Student: The target is a C40 family peptidase from Sphingobium, possibly a single domain of it: MSIGERIAAEALALVGTPFRLRGRDPRTGLDCVGLAMVAFGRAGLPVIEPPAYQLRGTSYRRAETVLGQAGLVDGQGDRPGDLVMVESGPMQLHLMIRANAGHVHAHAGLGRIVMMPGPSIWPVLGVWRAE

The starting minibinder is: QLSADLDVEKVTYKGLTVLAIYNKDDDLLATIDVDTKKVYEEYAAVTVSDDFSRIDIEVQMPDSPTKIAFYVVELDEDGNVISITRYIEDLDKN

Predicted structure:
Amino acid sequence: MSIGERIAAEALALVGTPFRLRGRDPRTGLDCVGLAMVAFGRAGLPVIEPPAYQLRGTSYRRAETVLGQAGLVDGQGDRPGDLVMVESGPMQLHLMIRANAGHVHAHAGLGRIVMMPGPSIWPVLGVWRAE
Amino acid sequence: QLSADLDVEKVTYKGLTVLAIYNKDDDLLATIDVDTKKVYEEYAAVTVSDDFSRIDIEVQMPDSPTKIAFYVVELDEDGNVISITRYIEDLDKN
């Protein structure tokens, strides 16, 4: 399997994990930053730490800087394992992991990690890819 | 109870008038488009009254997974916050 396929497989394995704001441990809950960290770590990659995008003042440019410094390259959002940042509402950023059938993300309203089938329903701001 | 641990800020964002709701740790919990009354929930469930005079906010406390904070926000005619009242419910109690 490619590294992207391993990342996507690990993200899919986390579907159903409880949501927790600032959560980094799948035993107690994850947010989208925690989801990405655990999926990348389980895929055998160096630890990445995306910015806490929900914090006041955090921007797309901050995410671009941090993820580029982690060695990720620009992606297209069309391959398993791509990190996809979207704008889910005014001032609201989300980070998702592309899988073959859709996107894995942490859904606070449903209280768990979910897979949302199909293309993103939210505008895509940027995509990063491990190689 | 009156609460100072929730911050509701009216801002202009890309031409929209938005109420941005933050907790004491500056986490964005939700936004509301003031003109359309559309709610964009992030980490809080939010209900807006029909006349936009009242916002009800329900959020799980990050450090206490069995506790829910409930806030009632009263607004004036211009969308400015008049008051915020907090109630905490412990789901493990009772």

Tutor: All structures and binding effects here are computed estimates, which only experiments could confirm.

Student: The first candidate is T31R. The binder's Thr31, in strand 3, hydrogen-bonds to the target's Gln92 and the backbone of its Pro90. What happens?

Tutor: It ranks far lower than the starting design, our reference. No reliable binding arrangement emerges. A long, charged arginine probably cannot fit where threonine makes short-range hydrogen bonds.

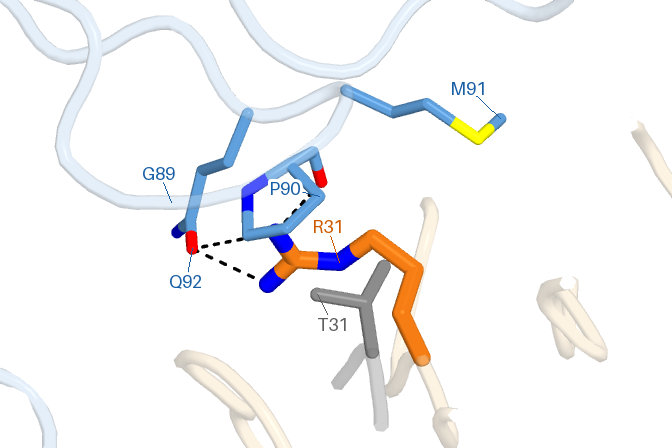
T31R beside target Gly89, Pro90, Met91 and Gln92, with the old side chain gray, the new one orange and target residues blue. The close-ups each come from a single predicted structure, whose polar contacts are dashed; only those that persist from model to model count as bonds in the text.

Student: The binder's Tyr22, in strand 2, lies against target Arg56. What does Y22F do?

Tutor: It is predicted to bind more weakly. Phenylalanine still meets Arg56, but binder Asp26 loses its backbone hydrogen bond to that residue, and binder Asp27 loses contact with target Gln54. The hydroxyl may help position the loop carrying both aspartates.

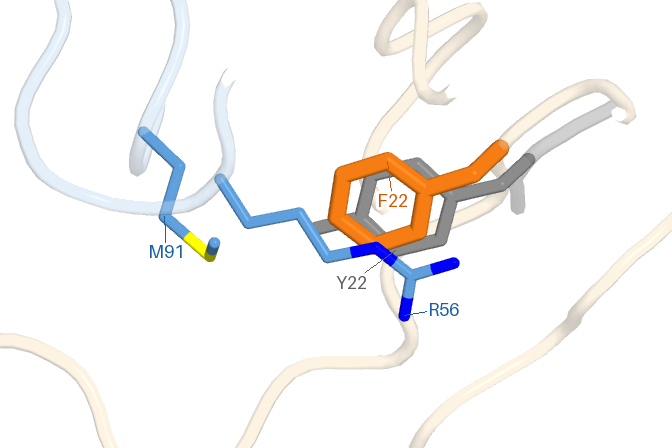
Y22F with target Arg56 and Met91.

Student: And D7T? The binder's Asp7, in strand 1, forms a salt bridge with target Arg56.

Tutor: That candidate underperforms in silico. Threonine only grazes Arg56, so it seems unable to replace the salt bridge with another polar link.

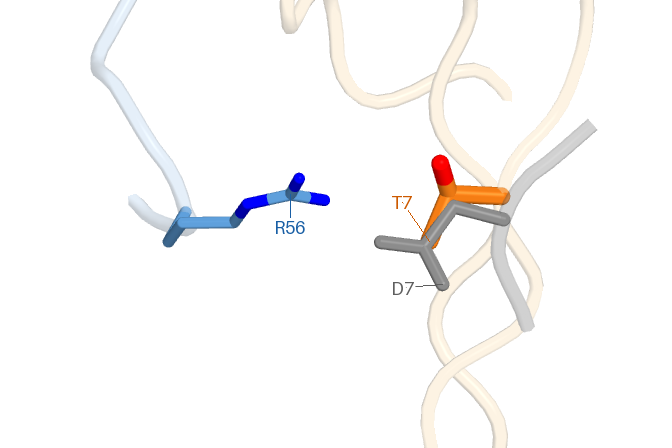
D7T with target Arg56.

Student: Y22D puts an acid where the binder's tyrosine rests on target Arg56. How does it fare?

Tutor: It is a much poorer predicted binder, and its placement on the target becomes uncertain. Since phenylalanine costs less, the ring's broad surface appears to matter more here than a charge opposite to arginine's.

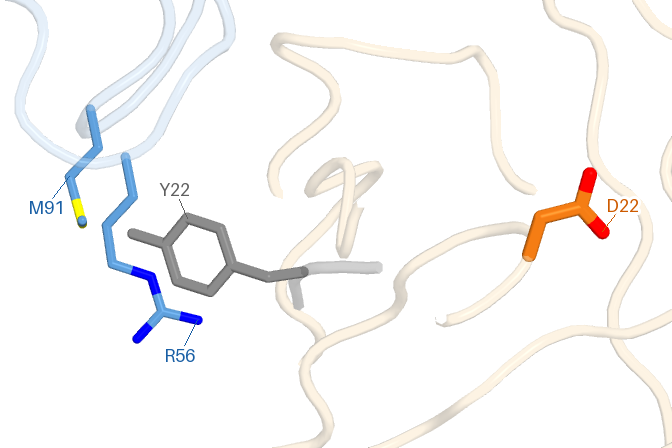
Y22D laid onto the reference pose, with target Arg56 and Met91.

Student: What about P62W, at a binder loop proline with no consistent target contact?

Tutor: The ranking is essentially unchanged. Tryptophan reaches target Phe19 and Leu21, while binder Asp27 lets go of target Gln54. The gain and loss may cancel.

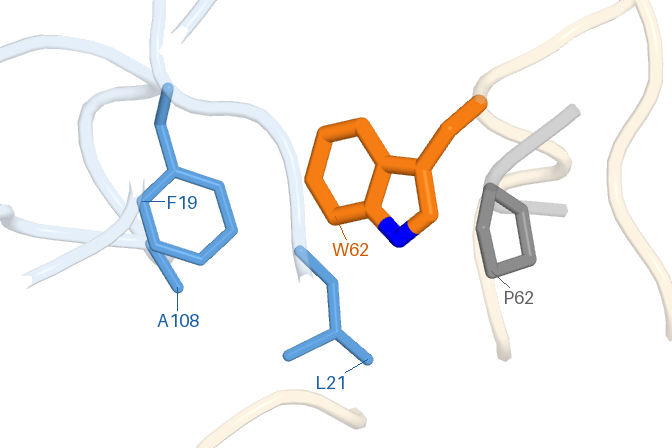
P62W near target Phe19, Leu21 and Ala108, with the old binder laid onto the new pose.

Student: The binder's Lys14, in a loop, makes a salt bridge with target Glu87. What comes of K14I?

Tutor: It is computed to be strongly unfavorable. The complex has no dependable pose. Isoleucine cannot pair with glutamate, and its branched shape may also suit this loop badly.

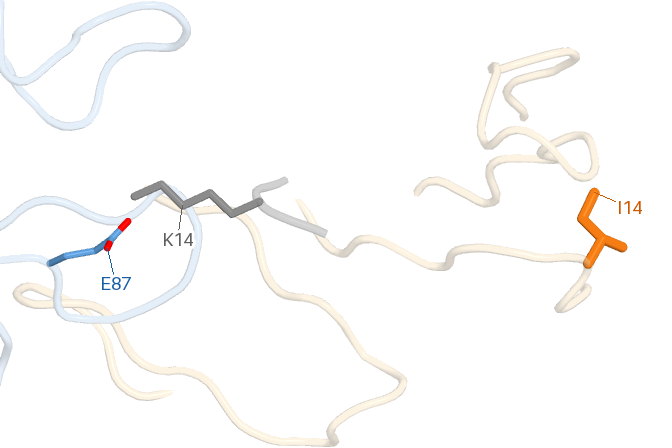
K14I laid onto the reference pose, with target Glu87.

Student: Next is L16P, where the binder's strand 2 leucine sits against target Pro90.

Tutor: This ranks far below the reference, without a trustworthy docked structure. Proline lacks a backbone amide hydrogen and restricts the chain, so it probably distorts the strand as well as removing leucine's contact.

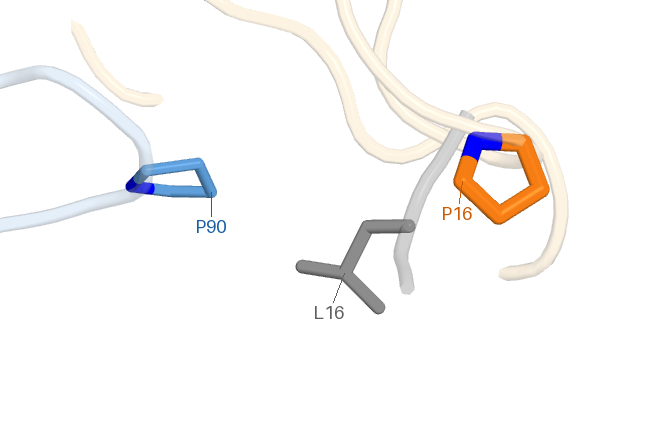
L16P laid onto the reference pose, with target Pro90.

Student: How about D7Q, again replacing the binder aspartate paired with target Arg56?

Tutor: Predicted binding stays about level. Glutamine hydrogen-bonds to Arg56, and new hydrogen bonds join binder Glu42 to target Ser88 and the backbone of binder Pro62 to target Arg20. Set beside threonine, this suggests position 7 needs a polar group that reaches Arg56, though not necessarily a charge.

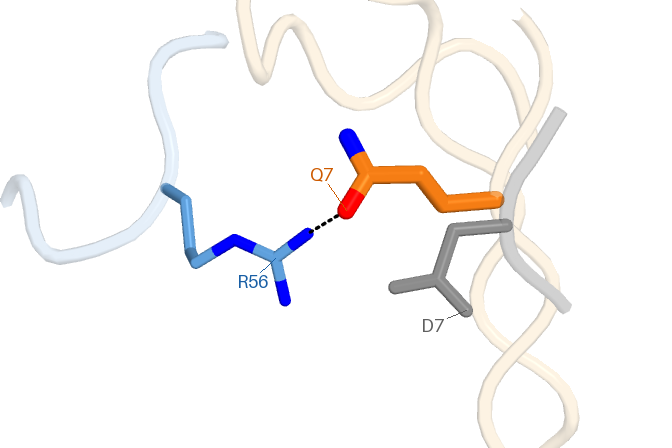
D7Q with target Arg56.

Student: The binder's loop residue Pro65 leans on target Arg20. What is the effect of P65D?

Tutor: It performs much like the reference in silico. Aspartate hardly touches Arg20 and forms no salt bridge. Elsewhere, binder Tyr13 gains packing against target Glu87, and binder Val18 against target Pro90 and Met91. The proline's contact looks dispensable.

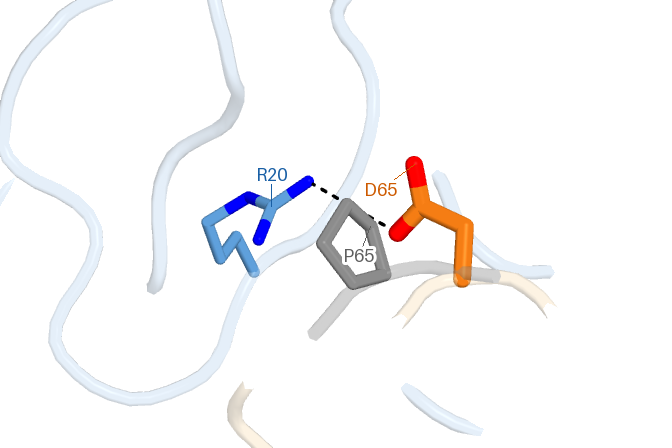
P65D with target Arg20.

Student: Then Y13A. The binder's Tyr13, in strand 1, hydrogen-bonds to target Glu87 and covers Pro90 and Met91.

Tutor: The candidate is predicted to bind far more weakly, and no convincing pose is found. Alanine's methyl group presumably leaves much of that hydrophobic patch bare, and it offers Glu87 nothing.

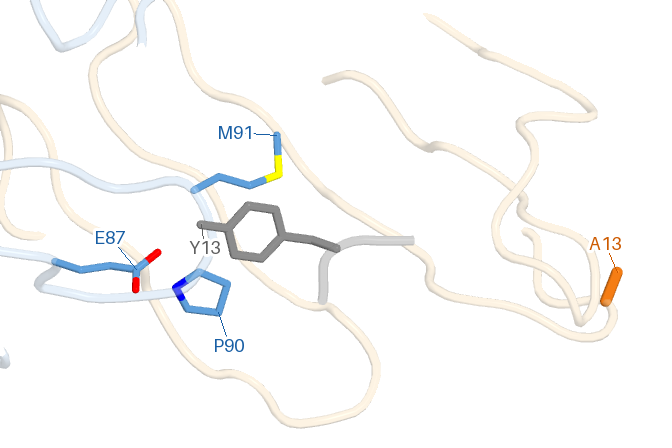
Y13A laid onto the reference pose, with target Glu87, Pro90 and Met91.

Student: What does Y43N do? The binder's Tyr43, in a loop, contacts target Phe19, Leu21, Gln54 and Ala108.

Tutor: It outperforms the starting design in silico and becomes the reference. Asparagine keeps only Phe19 and Leu21. Binder Val18 gains target Pro90 and Met91, and the backbone of binder Pro62 hydrogen-bonds to target Arg20, while binder Asp27 loses target Gln54 and binder Leu28 loses target Met91. A smaller side chain may let the binder settle more comfortably, although the contacts alone do not establish why.

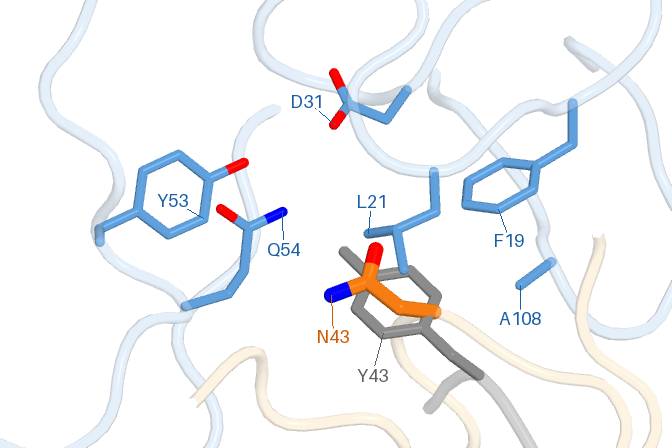
Y43N among target Phe19, Leu21, Asp31, Tyr53, Gln54 and Ala108.

Student: With Asn43 in place, the binder's neighboring Glu42 hydrogen-bonds to target His94. What about E42L?

Tutor: This is a better predicted binder, so the reference now carries E42L/Y43N. Leucine nestles against target Gln54, Gln92 and His94, and binder Thr31 shifts its packing from target Gln92 to Met91, giving up a backbone hydrogen bond to Gln92. Polar side chains have carbon surfaces too, and covering them with leucine probably pays more than partly burying an acid for its hydrogen bond.

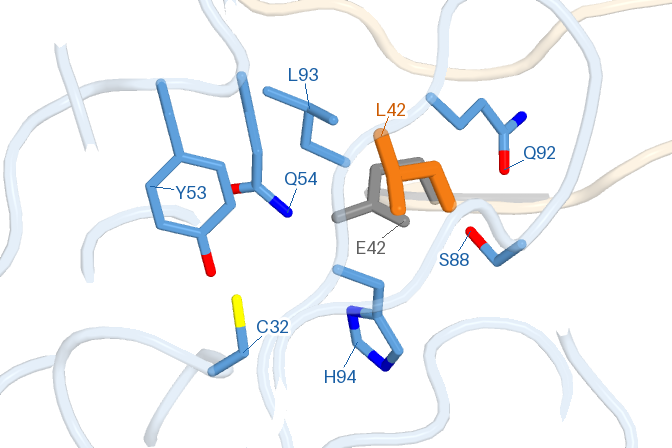
E42L among target Cys32, Tyr53, Gln54, Ser88, Gln92, Leu93 and His94.

Student: And L42V, at the binder leucine now touching target Gln54, Gln92 and His94?

Tutor: It ranks lower than the reference. Valine retains both glutamines but misses His94, suggesting that the site rewards reach as well as hydrophobicity.

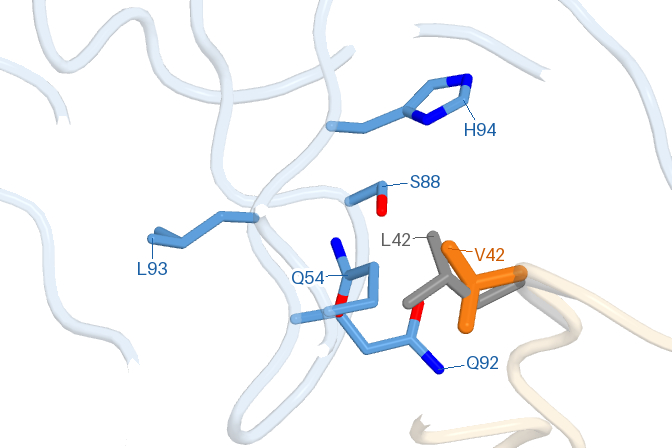
L42V with target Gln54, Ser88, Gln92, Leu93 and His94.

Student: The binder's Val59, in strand 6, just brushes target Leu21. How does V59Y compare?

Tutor: The computed effect is roughly neutral. Tyrosine finds no lasting target contact, though binder Pro62 now touches target Arg22. Position 59 seems peripheral to the interface.

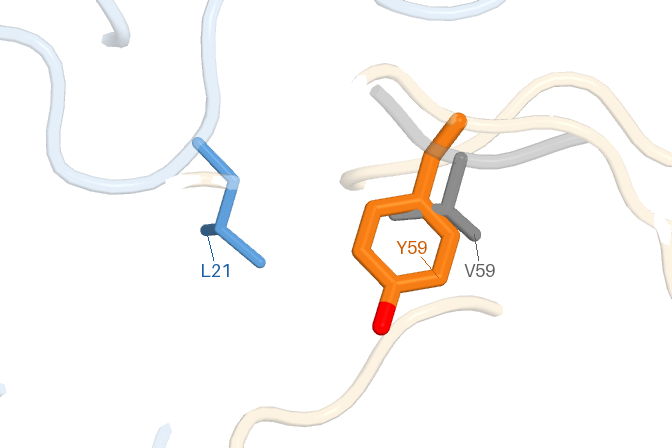
V59Y near target Leu21.

Student: What about L28R? The binder's loop residue Leu28 packs against target Met91 and Gln92, and shares a backbone hydrogen bond with Gln54.

Tutor: Weaker binding is predicted. Arginine preserves those contacts and adds a hydrogen bond to the Met91 backbone, while binder Thr31 moves its packing from Met91 back to Gln92 and regains its backbone bond there. The contacts do not clearly explain the drop, but burying a positive charge near target Arg56 may be costly.

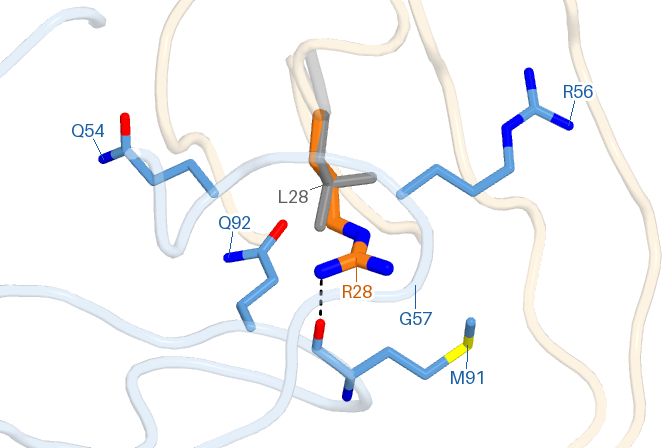
L28R with target Gln54, Arg56, Gly57, Met91 and Gln92.

Student: The binder's Asn43 touches target Phe19 and Leu21. What happens with N43F?

Tutor: It underperforms by a wide margin in silico. Like the original tyrosine, phenylalanine also reaches target Gln54 and Ala108. Binder Asp27 regains Gln54, but binder Leu42 loses both Gln54 and His94. A ring here apparently crowds the site, in this case at leucine's expense.

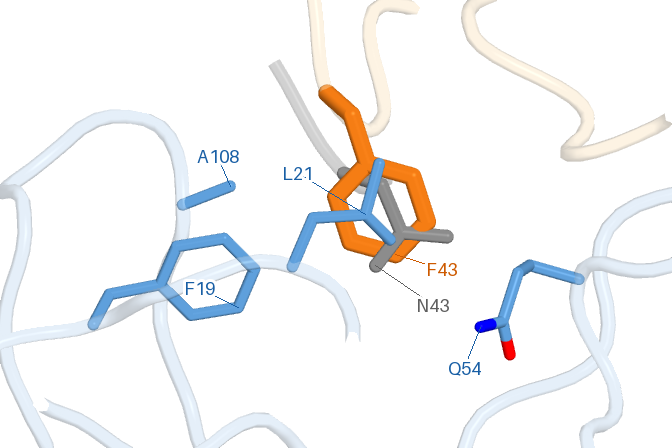
N43F with target Phe19, Leu21, Gln54 and Ala108.

Student: And E41R? The binder's Glu41, in strand 4, only skims target Gln92, His107 and Gly109.

Tutor: The mutation is computed to be unfavorable. Arginine keeps just a faint contact with Gln92. Such light contacts explain little, though the charge reversal could play a part.

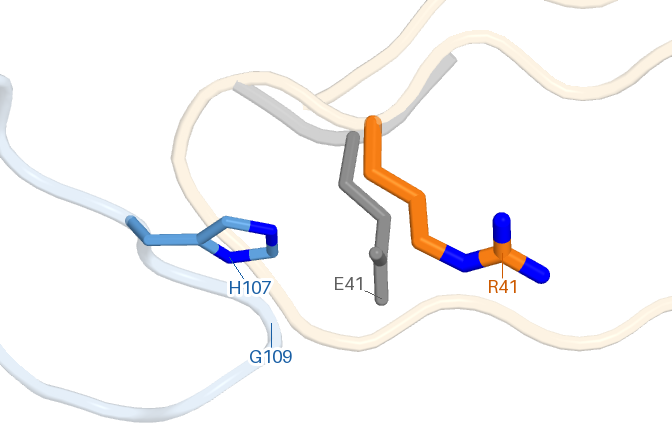
E41R near target His107 and Gly109.

Student: The binder's loop residue Asp27 rests on target Leu21 and makes a salt bridge with Arg22. What does D27R give?

Tutor: It ranks about even with the reference. Arginine spreads across target Leu21, Arg22, Gln54 and Leu55, but brings its positive charge close to Arg22. The broader packing may offset the repulsion and the missing salt bridge.

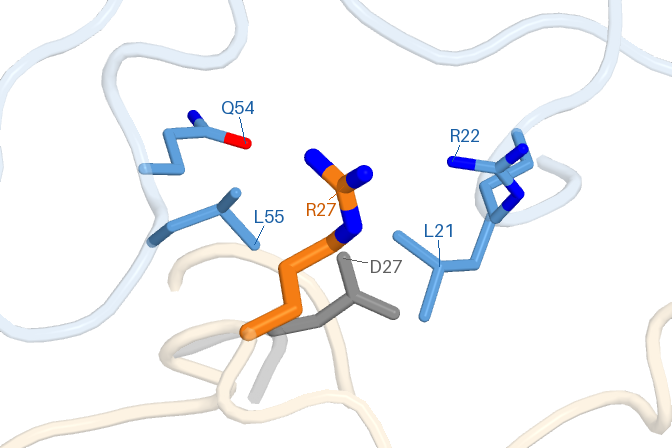
D27R with target Leu21, Arg22, Gln54 and Leu55.

Student: What about Y13W, at the binder tyrosine that hydrogen-bonds to target Glu87 and lies over Pro90 and Met91?

Tutor: Predicted binding is little changed. Tryptophan packs against all of them without the hydrogen bond. Together with the alanine result, that points to a large aromatic surface as the main requirement.

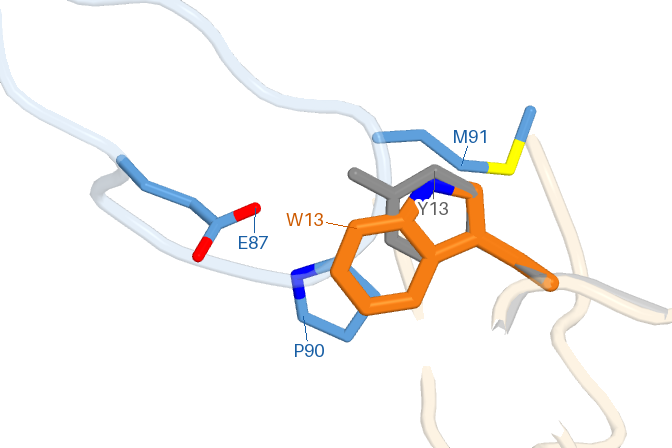
Y13W with target Glu87, Pro90 and Met91.

Student: Which design comes out best overall?

Tutor: The one carrying E42L/Y43N, which ranks far higher than the start and has a confidently modelled interface. Its sequence is: QLSADLDVEKVTYKGLTVLAIYNKDDDLLATIDVDTKKVYELNAAVTVSDDFSRIDIEVQMPDSPTKIAFYVVELDEDGNVISITRYIEDLDKN

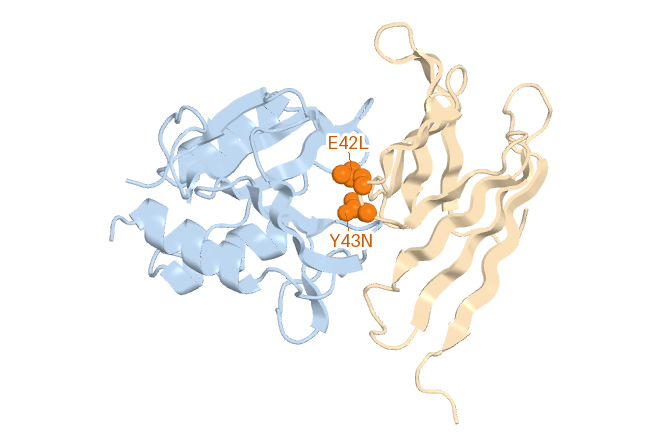
The final complex, with the target pale blue, the binder pale orange and the E42L/Y43N side chains as orange spheres.

Student: So what does this target want from a binder?

Tutor: The predictions favor a broad cover over target Pro90 and Met91, supplied by binder Val11, Tyr13, Leu16, Val18, Ala20, Leu28, Thr31 and Tyr40. Position 13 does best with a large aromatic, and positions 16, 28 and 31 with their original uncharged side chains. Lys14 is also worth keeping, although its salt bridge to target Glu87 is absent from the final model.

Target Arg56 is met by binder Tyr22 and by the acids Asp7, Glu9 and Asp26, with glutamine an acceptable substitute at 7. Backbone hydrogen bonds from binder Asp26 and Leu28 to target Arg56 and Gln54 secure that edge.

The computed gains come from the binder's loop at 42 and 43: a leucine long enough to reach target His94, and a small asparagine against target Phe19 and Leu21. Binder positions 27, 59, 62 and 65 tolerate the mutations tried. The predictions argue against a ring at 43, a shorter side chain at 42, arginine at 28, 31 or 41, proline at 16, threonine at 7, and stripping the ring from 13 or 22.